# Designing a nanobody against a cupredoxin-like protein

How does a binder grip a surface where exposed backbone needs hydrogen-bond partners and oily side chains lie beside charged ones? That is the problem posed by this site on a putative cupredoxin-like copper-binding protein from Allobranchiibius. All structures and outcomes here come from computation, not experiment.

Target sequence: MTFTPGTYTFDVKNGGSATHALKIVGPGVDKSTSDIAAGKSATLTVTLKAGTYDVNCPVANHKMLGMDVKIKVA

Starting nanobody: QVQLQESGGGLEQPGGSLRLSCATSGVKFRDHSVGWYRQAPGKQRELVATFVTVAVIAYADFVEGRFTISRDNAKNTVYLQMNGLRPEDTAVYYCHAARRGFALLLTAGYWGQGTQVTVSS

Structure prediction before any mutation:
Amino acid sequence: MTFTPGTYTFDVKNGGSATHALKIVGPGVDKSTSDIAAGKSATLTVTLKAGTYDVNCPVANHKMLGMDVKIKVA
Amino acid sequence: QVQLQESGGGLEQPGGSLRLSCATSGVKFRDHSVGWYRQAPGKQRELVATFVTVAVIAYADFVEGRFTISRDNAKNTVYLQMNGLRPEDTAVYYCHAARRGFALLLTAGYWGQGTQVTVSS
Repeated sequence: MTFTPGTYTFDVKNGGSATHALKIVGPGVDKSTSDIAAGKSATLTVTLKAGTYDVNCPVANHKMLGMDVKIKVA
Repeated sequence: QVQLQESGGGLEQPGGSLRLSCATSGVKFRDHSVGWYRQAPGKQRELVATFVTVAVIAYADFVEGRFTISRDNAKNTVYLQMNGLRPEDTAVYYCHAARRGFALLLTAGYWGQGTQVTVSS
């Protein structure tokens, strides 16, 4: 998926039964929420520049379970 | 086949509201990111708001809490509720869908035809 450069707020809602978090890593960004309990929400605000960013859940092996998305910023 | 059809644009006064709809077919929200972009005349197309995953939404900072993206899974429709409209929100608004995953980013996704939003006093 493709974003334009800029500042974004990512809203994360954990509607499942397991604990999750959101981590965003890429050019100039390495940020994560705290753990988000089931039924809770969190936000991250990041400035994205041209490049590729990983958006994933860093909790346990959730990244390998398909909780990993790549964002291209152009 | 992915198909996207926008509706709900129109002429509004500053401070007004509009609700944009994007009717989708061939889209599974578990597999696709669906969102809204806009393009004003002479400007580059820019992201407004998108579902990054089923649980994660991104908003551009210029939204400033005025717009809300939502979806109705039963109707296969994604919405953009636009409140507090300003003249600078004048643009063609496009719905965009793309499959998530590294390999699928190379397909560039799918676009609707757009719906015009005009905000003038």

Numbering is sequential along each chain, not by an antibody scheme. The nanobody starts with CDR2 and the adjoining framework paired, backbone to backbone, with the target strand from T7 to K13. Edits always refer to the binder, and each trial is compared with the parent sequence, the best design so far.

## Trial 1: Y59D

Y59 in CDR2 pairs with the backbone of target T9 and rests against target D11. Is binding diminished in the Y59D variant?

Prediction: Yes, greatly diminished. No reliable pose emerges, plausibly because the new carboxylate repels target D11.

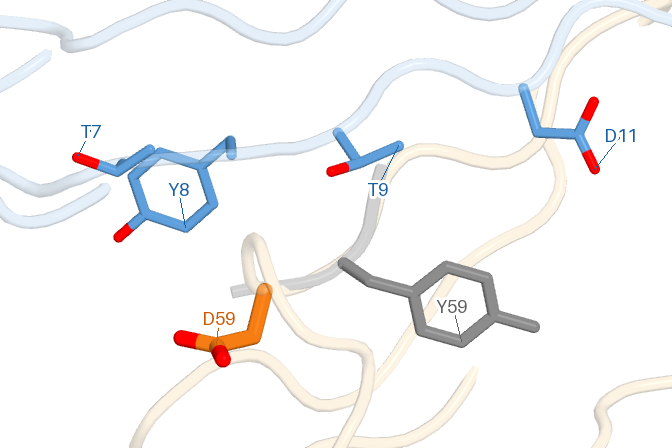
Y59D near target T7, Y8, T9 and D11, with the old side chain gray, the new one orange and target residues blue. Each close-up shows one of several predicted models, with close polar atoms joined by dashes; the text goes by what most predictions agree on, which may be fewer bonds.

## Trial 2: Y59R

Does replacing the same tyrosine, beside target T9 and D11, with arginine improve recognition?

Prediction: Yes, recognition improves. R59 keeps the backbone bond, lies against both target residues and forms a salt bridge with D11. Complementary charge probably explains the gain, and Y59R enters the parent sequence.

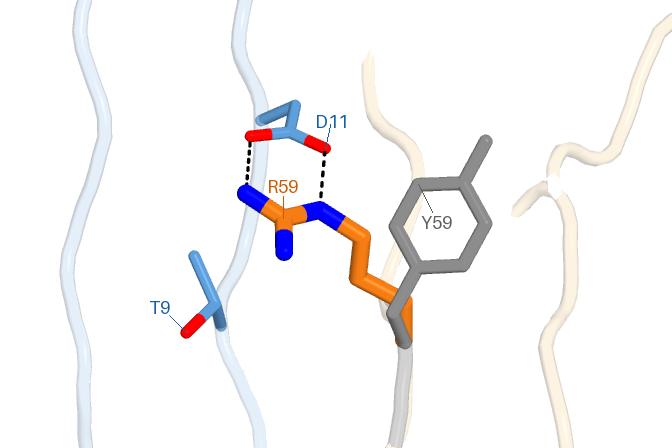
Y59R with target T9 and D11.

## Trial 3: V52W/R59D/L104Y

V52 in CDR2 touches target M1, F10 and V69, R59 bridges to target D11, and L104 in CDR3 has no steady contact. Should I expect V52W/R59D/L104Y to boost binding?

Prediction: No, expect a steep decline, with no dependable pose. Aspartate 59 is a suspect after trial 1, but the edits cannot be separated here.

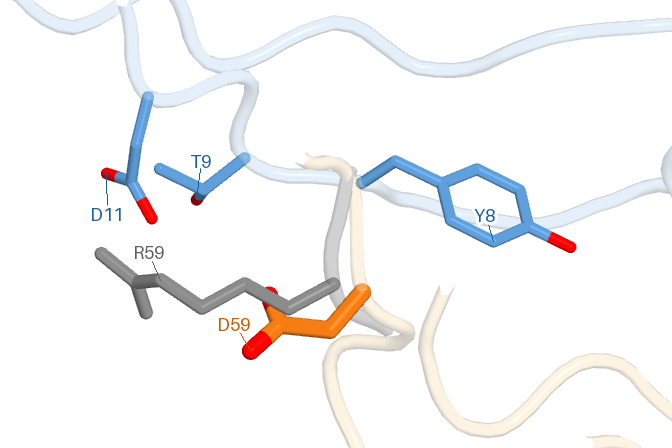
R59D overlaid on the parent's pose, near target Y8, T9 and D11.

## Trial 4: A55S

A55 in CDR2 hydrogen-bonds to target K13, backbone to backbone. Does A55S improve, impair or maintain binding?

Prediction: It likely maintains it. Serine makes the same bond, and its hydroxyl finds no target partner. The parent keeps alanine.

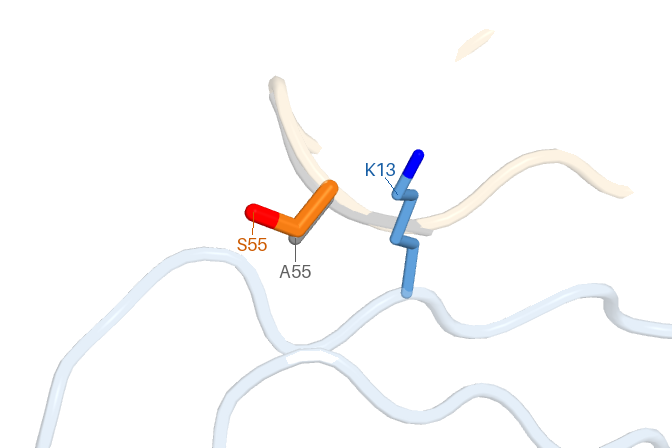
A55S with target K13.

## Trial 5: A58P

A58 in CDR2 sits against the rings of target F3 and F10. Tighter or looser binding after A58P?

Prediction: Much looser, and the pose becomes uncertain. Proline lacks an amide hydrogen and restricts the backbone, so it may distort the strand that pairs with the target on either side.

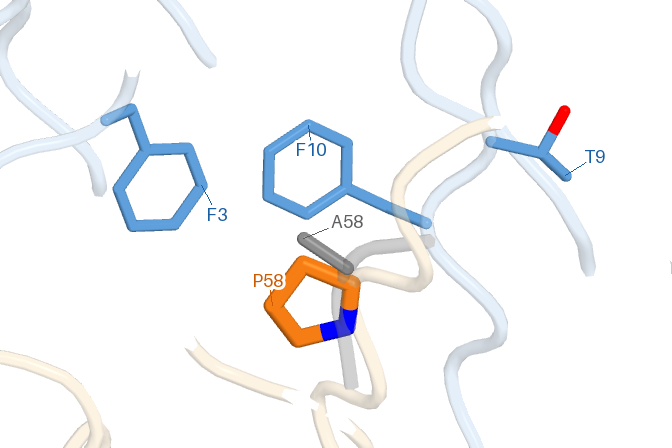
A58P near target F3, T9 and F10.

## Trial 6: S33Q/A58G/R100T

S33 in CDR1 touches target M1, A58 meets target F3 and F10, and R100 in CDR3 leans on target V69. Is binding diminished in S33Q/A58G/R100T?

Prediction: Yes, diminished. Q33 still reaches M1, but G58 only grazes target T9 and F10, and T100 has no lasting contact. Lost packing may outweigh a new bond from binder D61 to the T9 backbone, though no single edit can be blamed.

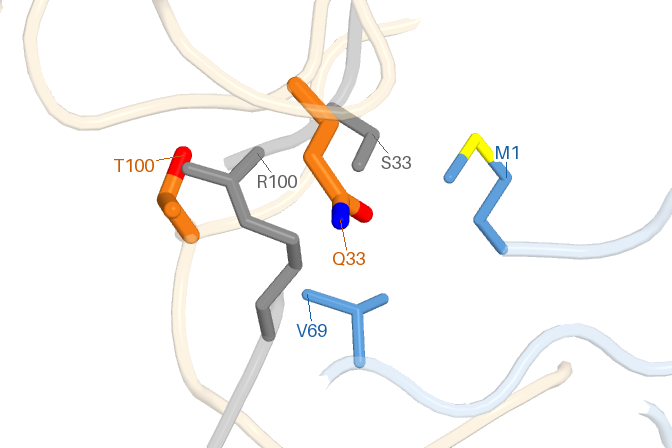
S33Q and R100T with target M1 and V69.

## Trial 7: V52G

V52 nestles among target M1, F10 and V69. Does V52G confer improved recognition?

Prediction: No, recognition worsens sharply, and no convincing pose remains. Glycine probably leaves this oily patch unfilled and may also make CDR2 floppier.

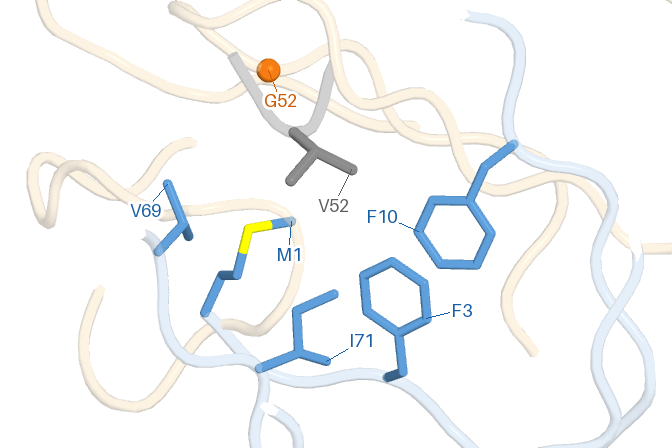
V52G overlaid on the parent's pose, near target M1, F3, F10, V69 and I71.

## Trial 8: R59H

R59 lies along target T9 and pairs its charge with target D11. Should I expect R59H to boost binding?

Prediction: No, expect a decline. Histidine retains the backbone bond and packing with T9 but loses D11. It is shorter and mostly uncharged at neutral pH, which would explain the missing salt bridge.

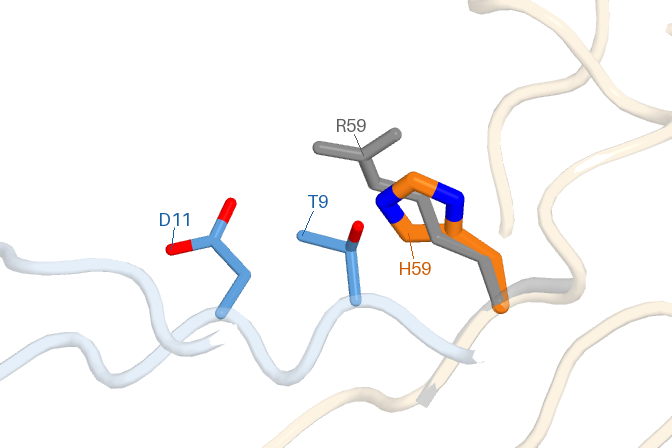
R59H with target T9 and D11.

## Trial 9: V52W

Does V52W alone, replacing the valine that touches target M1, F10 and V69, improve, impair or maintain binding?

Prediction: It likely impairs it. Tryptophan reaches target V55, V69 and I71 but leaves M1 and F10. Binder T50 loses target F3, and binder V56 trades target L22 for F10. The large ring seems to disturb its neighbours' fit.

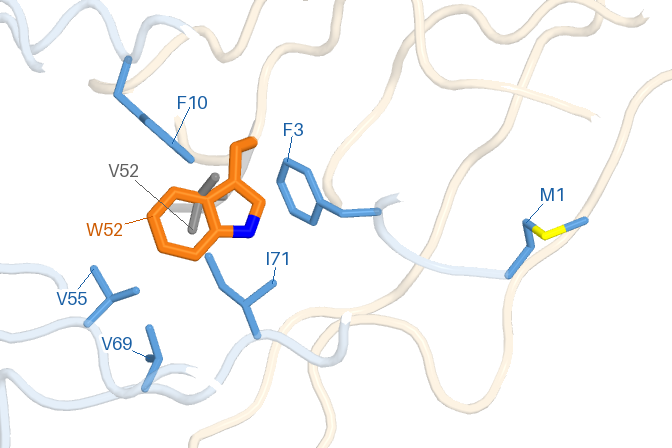
V52W among target M1, F3, F10, V55, V69 and I71.

## Trial 10: V52M/R59M/L104W

V52 touches target M1, F10 and V69, R59 engages target T9 and D11, and L104 has no regular partner. Tighter or looser after V52M/R59M/L104W?

Prediction: Looser. M52 spreads across target M1, F3, F10, V55 and I71, and W104 meets target D68 and K70, but M59 keeps only its backbone bond. The added packing may not repay the lost salt bridge, although the edits' effects are entangled.

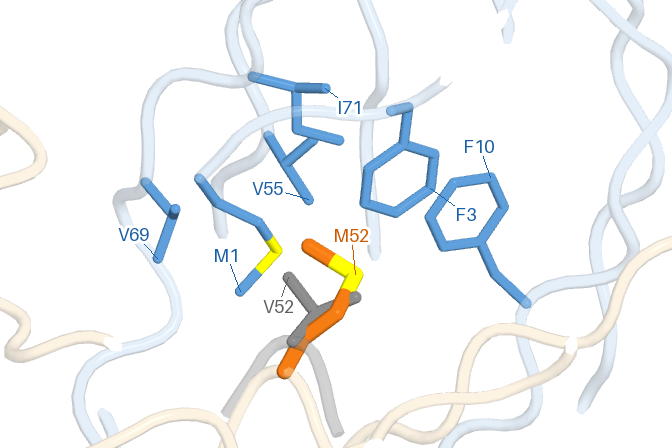
V52M among target M1, F3, F10, V55, V69 and I71.

## Trial 11: V56R

V56 in CDR2 rests on target V12 and L22. Is binding diminished in the V56R variant?

Prediction: Yes, severely, with no trustworthy pose. A long, charged side chain is probably hard to accommodate between these nonpolar residues.

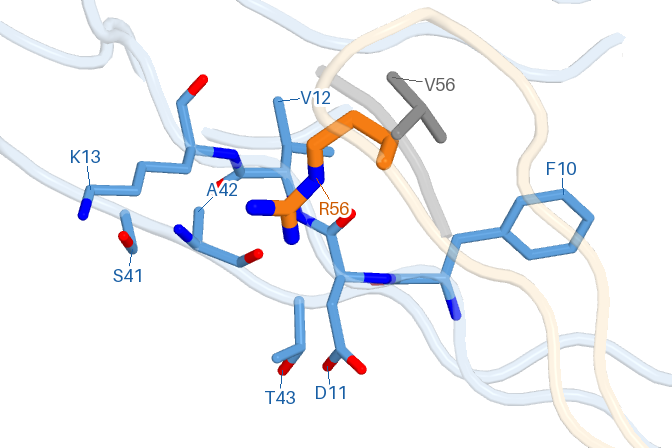
V56R overlaid on the parent's pose, near target F10, D11, V12 and K13.

## Trial 12: V52Y/A55Q/R59Y

V52 contacts target M1, F10 and V69, A55 bonds to target K13, and R59 bridges to target D11. Does V52Y/A55Q/R59Y improve recognition?

Prediction: No, recognition is far worse, and the model settles on no clear pose. Crowding at 52 and loss of the salt bridge could both contribute, while glutamine's part is unknown.

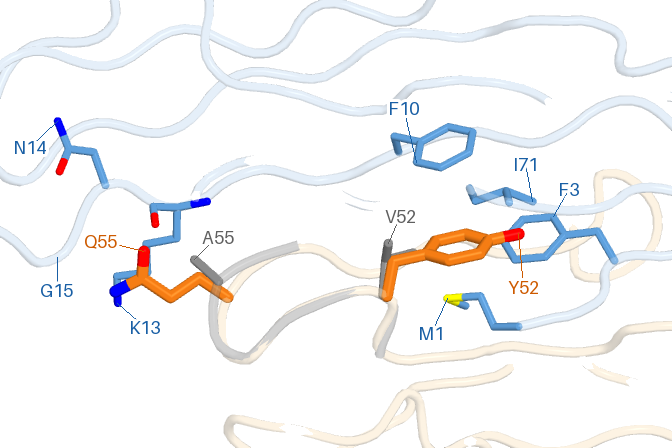
V52Y and A55Q overlaid on the parent's pose, near target M1, F3, F10 and K13.

## Trial 13: V52L/V56N/R100V

V52 meets target M1, F10 and V69, V56 meets target V12 and L22, and R100 also touches V69. Should I expect V52L/V56N/R100V to boost binding?

Prediction: No, expect a large decline. L52 loses V69, N56 loses L22, and V100 retains V69. Binder D61 gains contacts with target Y8 and T9. A polar amide in the oily site at 56 is a plausible cause, but it is not tested alone.

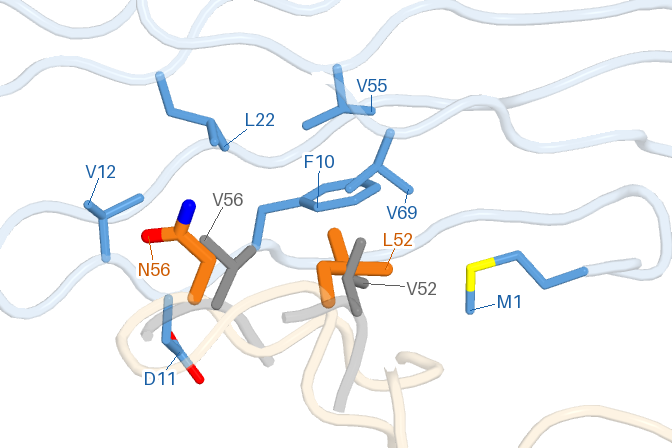
V52L and V56N near target M1, F10, V12, L22 and V69.

## Trial 14: G109D

G109 in CDR3 makes no steady contact with the target. Does G109D improve, impair or maintain binding?

Prediction: It likely improves it. Aspartate hydrogen-bonds to the backbone of target M1, while binder V52 loses touch with that residue. The new bond probably helps anchor the start of the target chain. G109D joins Y59R in the parent sequence.

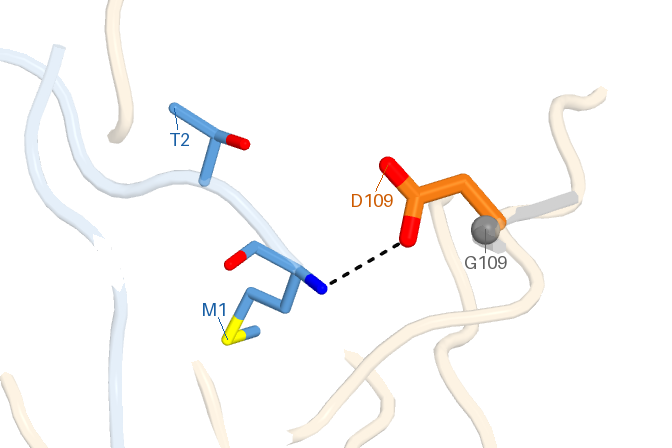
G109D with target M1 and T2.

## Trial 15: V56I/R59Y/L106F

V56 touches target V12 and L22, and R59 bridges to target D11. L106 in CDR3 contacts target M1 and pairs with the backbone of target K70. Tighter or looser after V56I/R59Y/L106F?

Prediction: Neither, really, so the parent stands. I56 keeps only L22, Y59 touches D11 without a salt bridge, and binder D61 loses a bond to target T9. F106 gives up the K70 bond but covers M1 and target V69. The contacts do not explain why the losses cost so little.

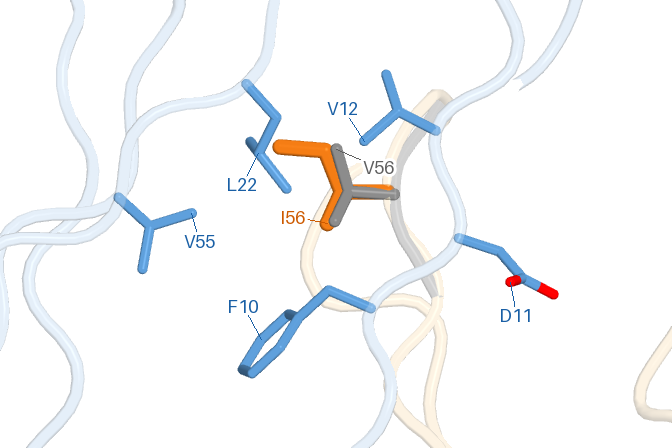
V56I near target F10, V12, L22 and V55.

## Trial 16: L106F

Is binding diminished by L106F alone, replacing the leucine that touches target M1 and bonds to target K70?

Prediction: No, it is about the same. Phenylalanine again covers M1 and target V69 without the backbone bond, perhaps an even exchange. The parent keeps leucine.

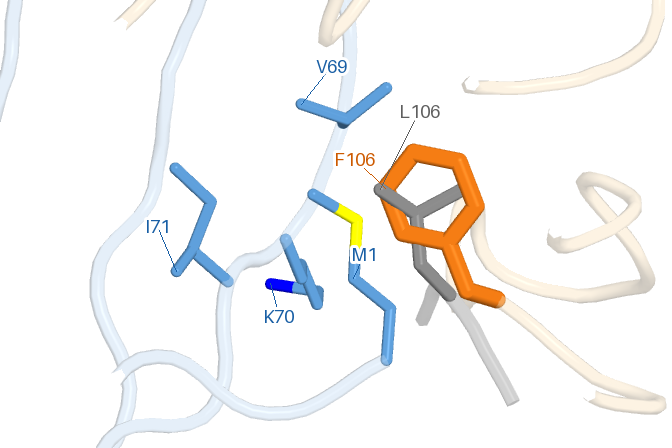
L106F near target M1, V69, K70 and I71.

## Trial 17: L104G/L105E/L106F

In CDR3, L104 now touches target D68, L105 lies on target K70, and L106 meets target M1. Both L104 and L106 pair with the K70 backbone. Does L104G/L105E/L106F improve recognition?

Prediction: Yes, recognition improves, and all three edits enter the parent sequence. G104 keeps its backbone bond, E105 only brushes K70, and F106 covers M1 and target V69. Elsewhere, binder D61 gains target Y8 and binder T50 loses target F3.

Since L106F alone changes little, the gain probably needs at least one of the other edits. Shedding leucines beside charged residues or relaxing the loop might help, but the contacts leave the reason open.

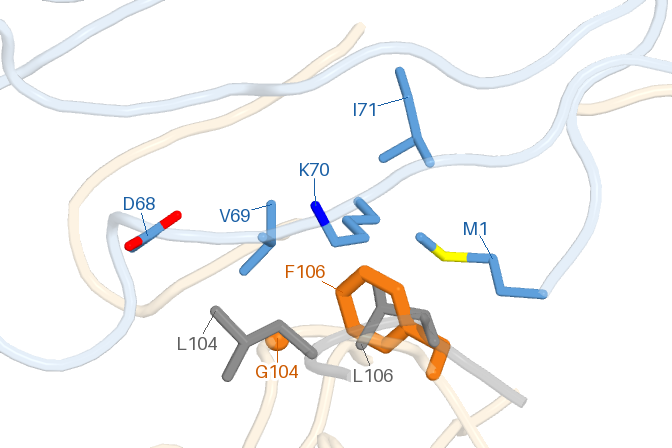
L104G and L106F near target M1, D68, V69 and K70.

## Trial 18: A58V

A58 still sits against target F3 and F10. Should I expect A58V to boost binding?

Prediction: No, expect little change. Valine adds target Y8, and binder V52 touches target V69, but binder D61 loses Y8 and its bonds to target T9. These shifts may cancel, and alanine stays.

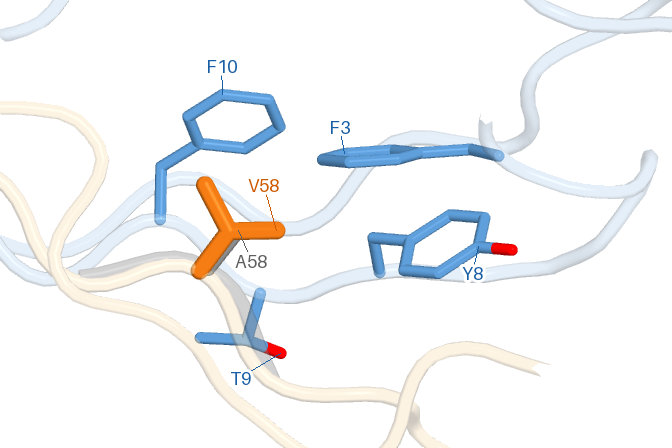
A58V near target F3, Y8, T9 and F10.

## Trial 19: D109N

D109 hydrogen-bonds to the backbone of target M1. Does D109N improve, impair or maintain binding?

Prediction: It likely maintains it. Asparagine also bonds to that backbone, suggesting that the hydrogen bond matters more than the charge. The parent keeps aspartate.

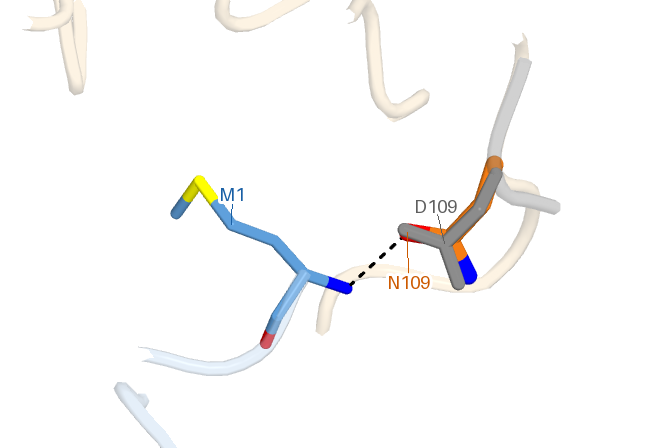
D109N with target M1.

## What does this target want from a binder?

The best design comes from trial 17 and carries Y59R/L104G/L105E/L106F/G109D. It has a confidently modelled interface and is predicted to bind far better than the starting nanobody.

Final sequence: QVQLQESGGGLEQPGGSLRLSCATSGVKFRDHSVGWYRQAPGKQRELVATFVTVAVIARADFVEGRFTISRDNAKNTVYLQMNGLRPEDTAVYYCHAARRGFAGEFTADYWGQGTQVTVSS

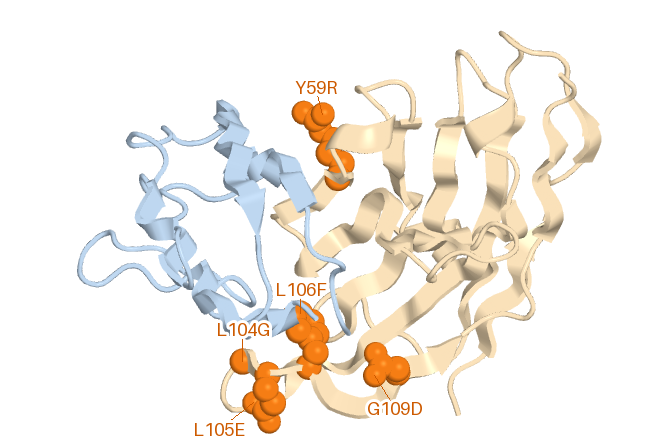
The final complex, with the target pale blue, the binder pale orange and side chains that differ from the start as orange spheres.

The predictions favor an intact strand pairing, with binder positions 55, 57, 59 and 61 bonded to the backbone of target K13, D11, T9 and T7. Arginine is preferred at 59, opposite target D11, although tyrosine is tolerated in one combination.

They also favor modest nonpolar side chains along this strand: alanine or valine at 58 against target F3 and F10, and valine or perhaps isoleucine at 56 against target L22. No replacement improves on valine at 52, although it has no steady target contact in the final model. In the framework, binder L47 and A60 cover target Y8, and binder Y37 bonds to the backbone of target T2.

In CDR3, the models favor aspartate or asparagine at 109 to hold the backbone of target M1. They also prefer G104, E105 and F106 as a group, with G104 bonded to target K70 and F106 covering target M1 and V69.

The substitutions to avoid, on these predictions, are aspartate or histidine at 59, proline at 58, glycine or a bulky aromatic at 52, and arginine or possibly asparagine at 56.